# Interface mutations in a nanobody designed against a MORN variant

The target was a MORN variant, with the sequence: MKNGLRIAPSGNKYWYVEGKFHREDGHAVEYPNGTKCWYLKGKRHRVDGPAIEYYDGTKFWYLEGELHRVDGPAIELIDGTKRWYLNGKKINCSSQEEFEKLLKLKAFW

The starting nanobody, numbered sequentially rather than by an antibody scheme, was: DVQLVESGGGLVQPGGSLRLSCAASGFTSRVKAMGWFRQAPGKEREFIGAIYWKTNRPWYAYSEKGRFTISRDNSKNTLYLQMNSLRPEDTAVYYCAASTRYLLILSNVDYWGQGTLVTVSS

Folding the sequences together gives this model.
Amino acid sequence: MKNGLRIAPSGNKYWYVEGKFHREDGHAVEYPNGTKCWYLKGKRHRVDGPAIEYYDGTKFWYLEGELHRVDGPAIELIDGTKRWYLNGKKINCSSQEEFEKLLKLKAFW
Amino acid sequence: DVQLVESGGGLVQPGGSLRLSCAASGFTSRVKAMGWFRQAPGKEREFIGAIYWKTNRPWYAYSEKGRFTISRDNSKNTLYLQMNSLRPEDTAVYYCAASTRYLLILSNVDYWGQGTLVTVSS
Repeated sequence: MKNGLRIAPSGNKYWYVEGKFHREDGHAVEYPNGTKCWYLKGKRHRVDGPAIEYYDGTKFWYLEGELHRVDGPAIELIDGTKRWYLNGKKINCSSQEEFEKLLKLKAFW
Repeated sequence: DVQLVESGGGLVQPGGSLRLSCAASGFTSRVKAMGWFRQAPGKEREFIGAIYWKTNRPWYAYSEKGRFTISRDNSKNTLYLQMNSLRPEDTAVYYCAASTRYLLILSNVDYWGQGTLVTVSS
């Protein structure tokens, strides 16, 4: 069962606990190009920022393995494209204001 | 299981400031988000803002801009709402809320406080 830092021949860095990607104080996967991924218990997860930071500035927010963000878009592409997600489901909206209006409506469903 | 108790409400003049507290007790280890709602007379309960409990990172309703600040005391299970530049329309019962999910909306609030009344009047 893998535990601790492992460095692949490619230069990829992986942090494991009990055979799963896991790191509480930073990213658990790092690629030589600078891309970084946060994991807890084998699932993409980061509460205080994007769980994937691509080398080009593209960012994805995940909680417990699902695309999710309440205070902004869960996907921010470098070209300015933004997408909103809750618990892995895409929300059809184009702004934070529209997103929050939809959240209010779904609270009654 | 989890108990939330608000305090700090009262009468304040327009333009004044007030800080509300919410003490959390019981089995709080499962709480992922905590935040504040308010309910003015004759209106529906509305979301103000929330904090991700572990990281102490707040976020606010889009319509709420700049007058209210949410914070947490790391040494205490206490959530704060700092309210500045208060207006008569801020008169409401203010509720502390908690969820075991990373989303705080009416349908997924798991625990409510009893509320504290804030009256903004001359």

All structures and changes in binding were computed from modelled interfaces, and none was measured.

## The CDR3 and CDR2 loops

Step 1 introduced Y102P into the starting design, the first reference, and the predicted interaction was severely undermined. In CDR3, binder Tyr102 had rested against target His45, Leu63 and Glu64 and made a backbone hydrogen bond to His68. The mutant could not be placed reliably on the target. Proline lacks both the aromatic ring and a backbone NH, and it restricts loop shape, so any of these differences may have contributed.

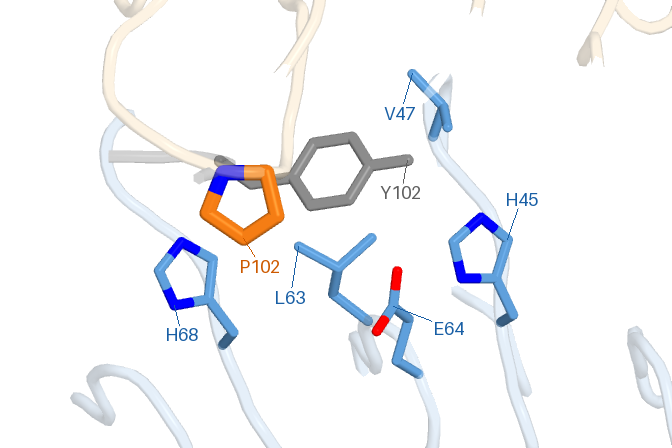
Y102P with target His45, Val47, Leu63, Glu64 and His68, showing the old side chain in gray, the new one in orange and target residues in blue. The close-ups each come from a single predicted structure, whose polar contacts are dashed; the text goes by what most predictions agree on, which may be fewer bonds.

In step 2, the Y52A+I105P variant lost much of its predicted affinity. Binder Tyr52, in CDR2, had contacted target Val47, while Ile105, in CDR3, had lain against target Leu103 and Ala107. No dependable complex emerged. Loss of nonpolar contact or distortion by proline could have been responsible, but the two mutations could not be separated.

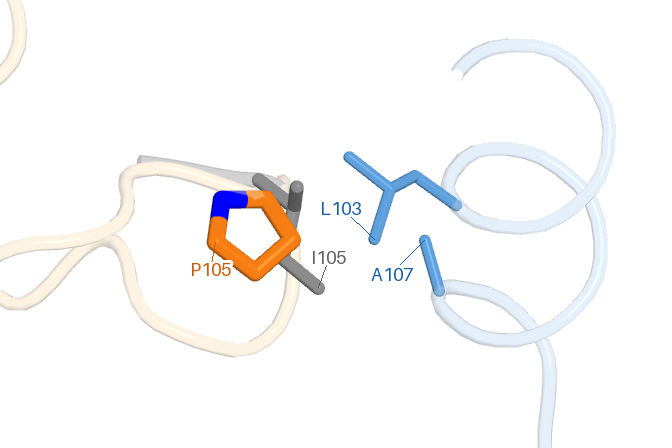
I105P, overlaid on the reference pose, with target Leu103 and Ala107.

Carrying R57F+L103T in step 3, the binder was predicted to bind far worse than the reference. Its CDR2 residue Arg57 had met target Asp48, and its CDR3 residue Leu103 had met target Val70 and Leu86. The pair removed a positive charge beside an acid and put a polar group beside hydrophobic residues. The resulting orientation was uncertain, and neither mutation could be singled out.

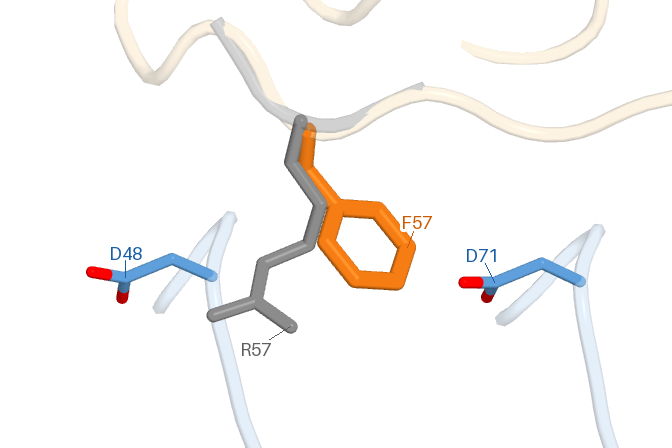
R57F, overlaid on the reference pose, with target Asp48 and Asp71.

In step 4, K54S did essentially nothing to modelled binding. Binder Lys54, in CDR2, had no persistent partner, and serine only grazed target Val47. The position appeared to contribute little with either side chain, and the starting design remained the reference.

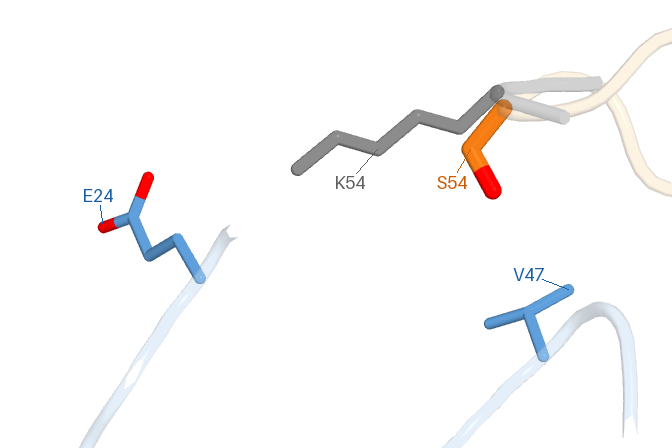
K54S with target Glu24 and Val47.

## Around target Val70 and the C-terminal end

Step 5 compared L103A with the reference, and the computed outcome was positive for binding. Binder Leu103 had pressed against target Val70 and Leu86, whereas alanine made only marginal contact with His68 and Val70. Reduced contact did not itself explain the gain, although a smaller side chain may have let CDR3 settle more comfortably. L103A was carried forward.

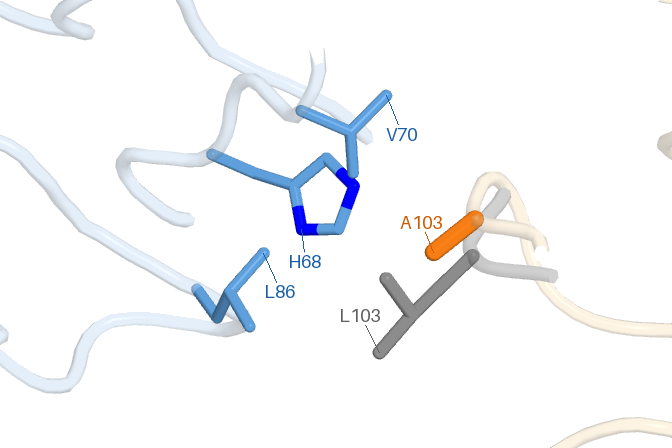
Binder mutation L103A with target His68, Val70 and Leu86.

Once N108S was added in step 6, the binder was predicted to hold the target more tightly. Its CDR3 residue Asn108 had made no lasting contact, but Ser108 lay against target Trp109. The shorter side chain plausibly fitted better beside the bulky indole ring. L103A+N108S became the reference.

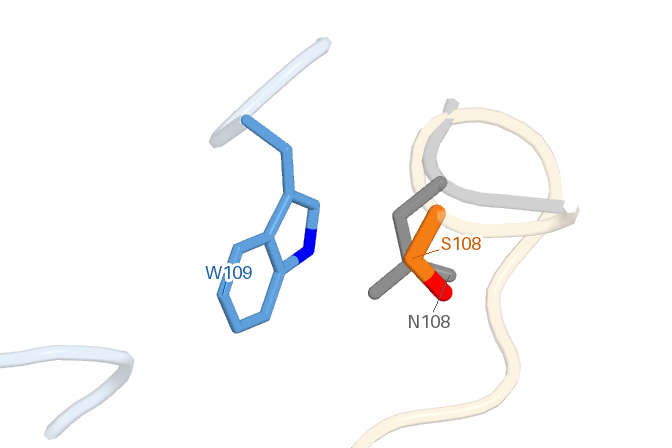
N108S with target Trp109.

When W59R+S107L was made in step 7, the modelled interaction was greatly weakened. Binder Trp59, in CDR2, had covered target Val70 and Asp71, and binder Ser107, in CDR3, had adjoined target Ala107. The variant had no well-defined docking position. Trading a broad ring for a flexible charged chain may have cost packing, or leucine may have crowded a close approach; neither was tested alone.

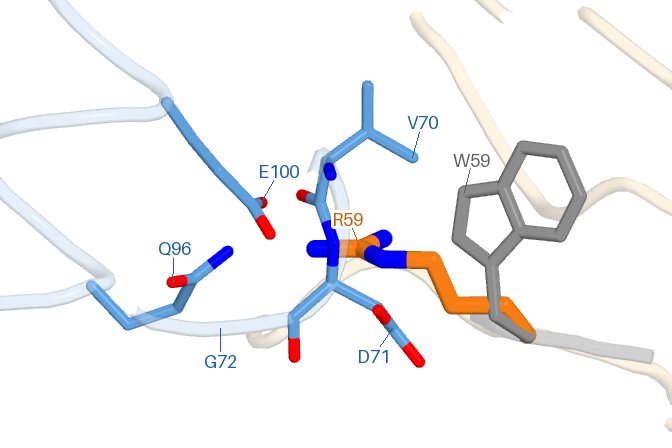
W59R, overlaid on the reference pose, with target Val70, Asp71, Gly72, Gln96 and Glu100.

## The target's Val47 patch and the CDR3 contacts

The Y52D variant of step 8 suffered a large loss of predicted affinity. The ring of binder Tyr52 had lain against target Val47, and with aspartate there the complex could not be modelled with confidence. A short, charged side chain is a poor partner for valine, so lost hydrophobic cover was a likely cause, perhaps compounded by repulsion from target Asp48.

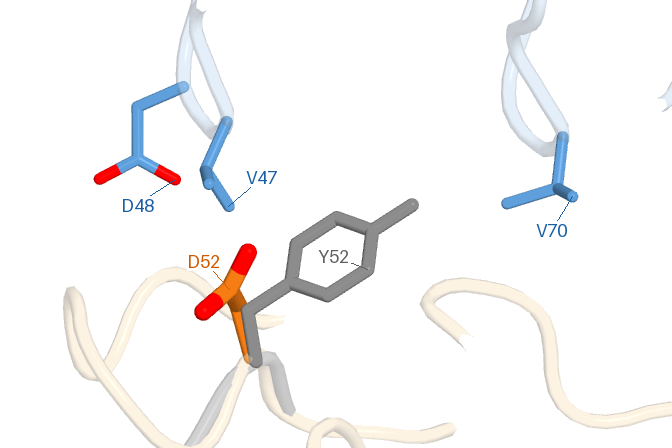
Y52D, overlaid on the reference pose, with target Val47, Asp48 and Val70.

With Y52L+I105M in step 9, the binder was expected to bind far worse than the reference. Binder Tyr52 had contacted target Val47, and Ile105 in this reference had touched target Leu103 and Trp109. Both replacements were hydrophobic, yet no reliable arrangement was found. This suggested that shape mattered, beyond nonpolar character, at one or both positions.

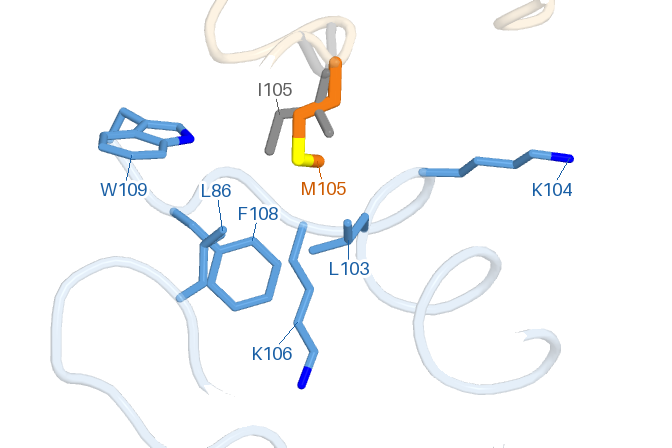
I105M, overlaid on the reference pose, with target Leu86, Leu103, Lys104, Lys106, Phe108 and Trp109.

In step 10, R57Y+Y102N sharply reduced computed binding. Binder Arg57 had lain along target Asp48 and hydrogen-bonded to its backbone. Binder Tyr102 had spanned target His45, Val47, Leu63 and Glu64, with its backbone bonded to His68. The new contacts could not be established. Asparagine seemed too small to cover that surface, although this step alone could not apportion the loss.

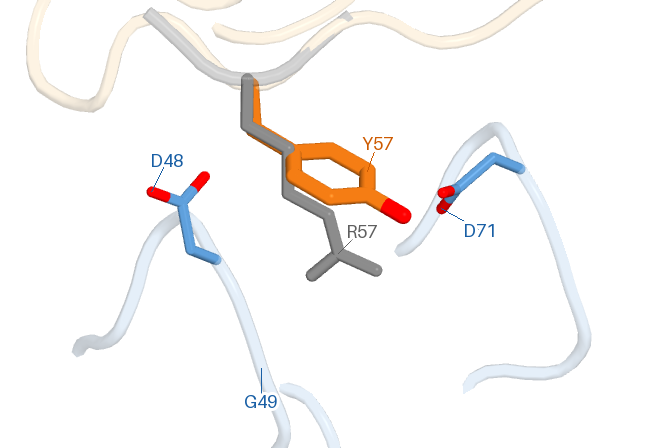
R57Y, overlaid on the reference pose, with target Asp48, Gly49 and Asp71.

Step 11 set R57G against the reference, with a strongly negative computed outcome. Glycine removed the binder side chain that had engaged target Asp48, and the binding geometry became uncertain. Because glycine also frees the backbone, the loss could have reflected a less ordered CDR2 rather than a need for arginine itself.

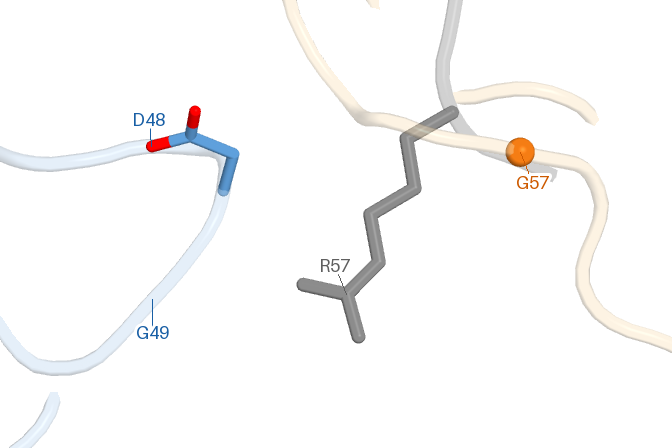
R57G with target Asp48 and Gly49.

Once A103K+S107N was introduced in step 12, the binder was predicted to hold the target much more loosely. In the reference, binder Ala103 now sat against target Trp109, and binder Ser107 against target Ala107. Both mutations enlarged small CDR3 residues, and no trustworthy complex resulted. Crowding was a reasonable inference, but it could not be assigned to either site.

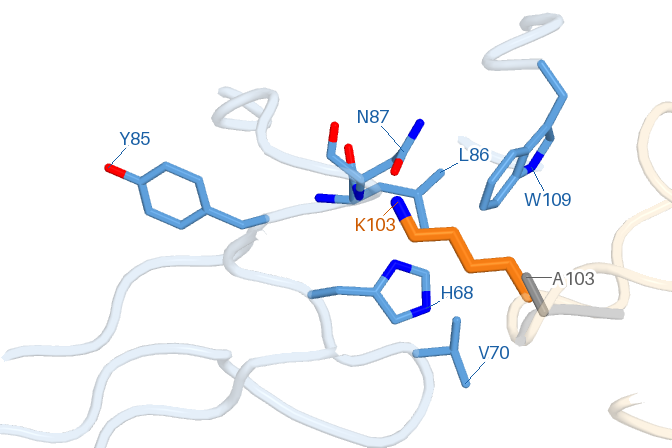
A103K, overlaid on the reference pose, with target His68, Val70, Tyr85, Leu86, Asn87 and Trp109.

With R57Y+Y102F made in step 13, the predicted interaction was badly undermined. Binder Arg57 had bonded to the backbone of target Asp48, and Tyr102 had occupied the patch formed by target His45, Val47, Leu63 and Glu64. Phenylalanine kept the ring and lacked only the hydroxyl, yet the variant could not be positioned with any certainty. The missing hydroxyl, the mutation at position 57 or their combination might have been the cause.

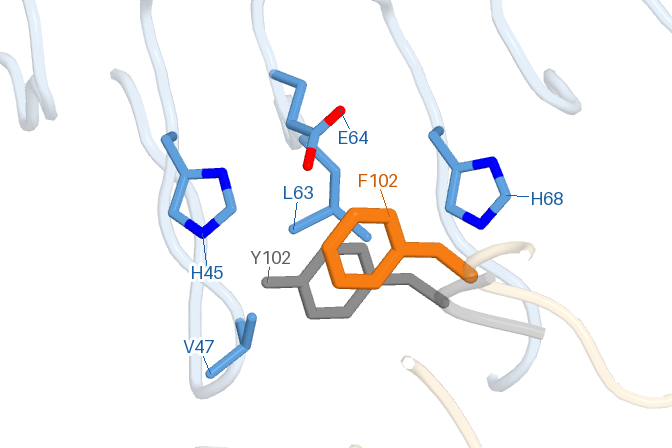
Y102F with target His45, Val47, Leu63, Glu64 and His68.

## The target's Asp48 loop and the loops facing it

In step 14, the variant with R57Y alone kept its predicted affinity. Binder Tyr57 gave up arginine's hydrogen bond to the target Asp48 backbone, but contacted Val47, Asp48 and Asp71 and hydrogen-bonded to Asp71. Elsewhere, binder Lys32 gained a salt bridge with target Glu64, and Tyr102 gained packing against target His68. These contacts brought no net benefit, and the mutation was not retained. Its neutrality did implicate Y102N and Y102F in steps 10 and 13, suggesting that even the hydroxyl of Tyr102 mattered, at least alongside Tyr57.

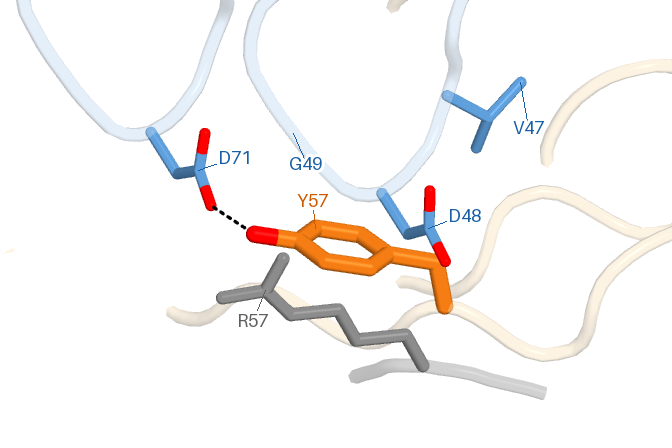
R57Y with target Val47, Asp48, Gly49 and Asp71.

Carrying T55S in step 15, the binder was modelled as binding much like the reference. Its CDR2 residue Thr55 had touched target Val47 and Asp48; serine stayed against Val47 and hydrogen-bonded to Asp48. The salt bridge from binder Lys32 to target Glu64 appeared again, and binder Tyr52 reached target Leu63. The threonine methyl group seemed dispensable, and the reference was unchanged.

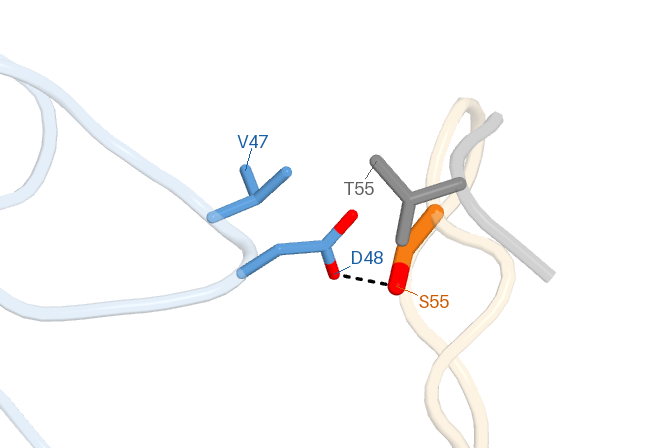
T55S with target Val47 and Asp48.

In step 16, R57S had essentially no effect on predicted binding and was not kept. Binder Ser57 only brushed target Asp48 and lacked arginine's hydrogen bond to its backbone. Neither that bond nor the positive charge therefore appeared necessary, which made backbone flexibility the more plausible explanation for the loss with glycine.

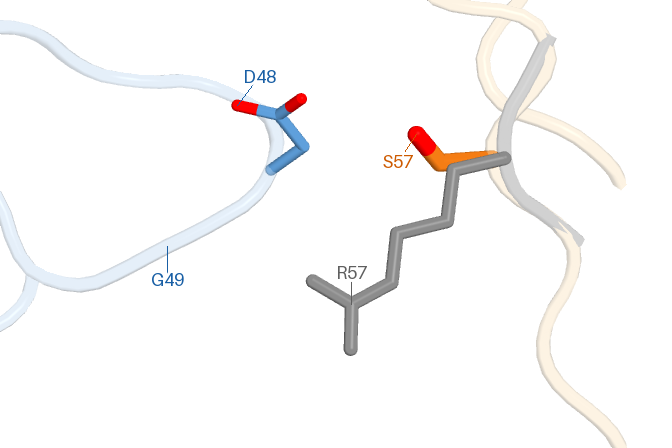
R57S with target Asp48 and Gly49.

Step 17 compared Y52S with the reference, and the computed result was heavily negative. Serine offered a hydroxyl but no ring to replace that of binder Tyr52 against target Val47, and no convincing complex was obtained. Since an uncharged replacement had failed as aspartate had, loss of the aromatic surface was the simplest shared explanation.

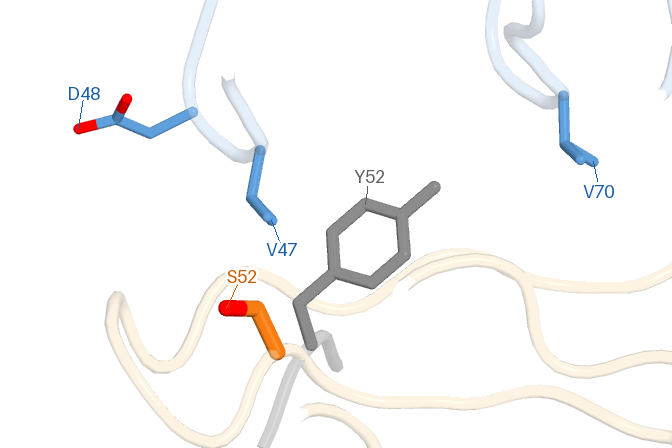
Y52S with target Val47, Asp48 and Val70.

With R57K in place in step 18, the binder was predicted to bind as before, and the reference stood. Binder Lys57 preserved the charge and the contact with target Asp48, but not the hydrogen bond to its backbone. This agreed with the tolerance already seen for tyrosine and serine.

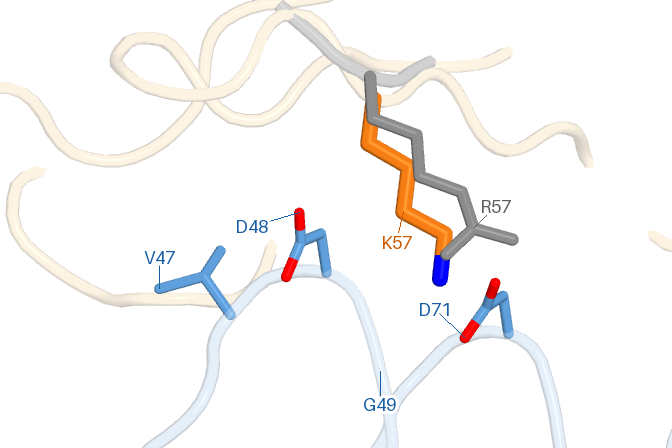
R57K with target Val47, Asp48, Gly49 and Asp71.

Once T55G+I105T was made in step 19, the predicted interaction was greatly strengthened, and the variant became the reference. Binder Thr55 had rested on target Val47 and Asp48, and Ile105 on target Leu103 and Trp109; the smaller replacements only skimmed the same residues. New contacts arose elsewhere: binder Lys32 formed a salt bridge with target Glu64, Tyr52 met target Leu63, and Asn56 made a backbone hydrogen bond to target Asp48. The first two had also appeared in step 15 without benefit, leaving the Asn56 bond as the distinctive addition. Glycine may have let CDR2 turn closer to Asp48, or threonine may have eased the fit of CDR3, but neither mutation was isolated.

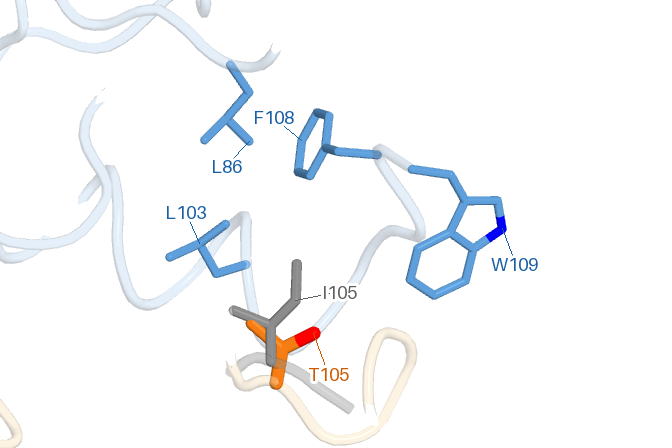
I105T with target Leu86, Leu103, Phe108 and Trp109.

## The interface as a whole

The best design carried T55G+L103A+I105T+N108S. Its interface was modelled with confidence, and it was predicted to bind far better than the start.

Its sequence was: DVQLVESGGGLVQPGGSLRLSCAASGFTSRVKAMGWFRQAPGKEREFIGAIYWKGNRPWYAYSEKGRFTISRDNSKNTLYLQMNSLRPEDTAVYYCAASTRYALTLSSVDYWGQGTLVTVSS

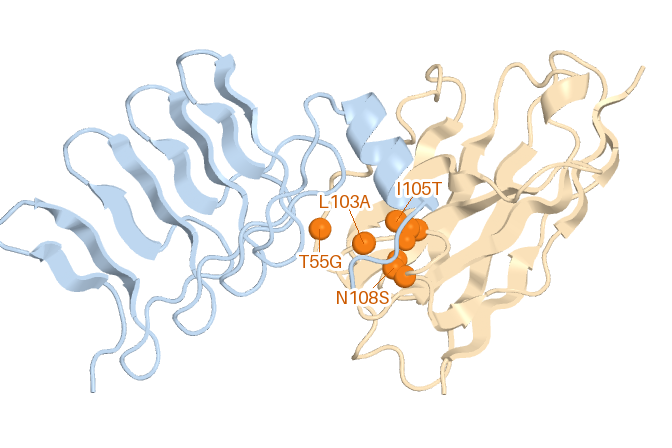
The whole final complex, with the target in pale blue, the binder in pale orange and the side chains that differ from the start as orange spheres.

The predictions favored a binder anchored by two tyrosines. Tyr52 covered target Val47 and Leu63, while Tyr102 contacted target His45, Leu63, Glu64 and His68, hydrogen-bonding to Glu64 and, through its backbone, to His68. Every variant that replaced either fared far worse. Binder Trp59 lay over target Val70 and Asp71 and seemed worth keeping, although it was changed only in a pair. Other binder residues made contacts but were never mutated: Lys32 with target Glu64, Asn56 with Asp48, Arg101 with Trp109, and framework Tyr62 with the helical Gln96, Glu97 and Glu100.

Around these anchors, the predictions favored small binder residues: alanine at 103, serine at 108 against target Trp109, and glycine at 55 together with threonine at 105. Position 57 accepted arginine, lysine, tyrosine or serine. The models argued against glycine at 57, proline at 102 and small polar residues at 52, and, on the weaker evidence of paired mutations, against proline or methionine at 105 and bulkier replacements for Ala103 or Ser107.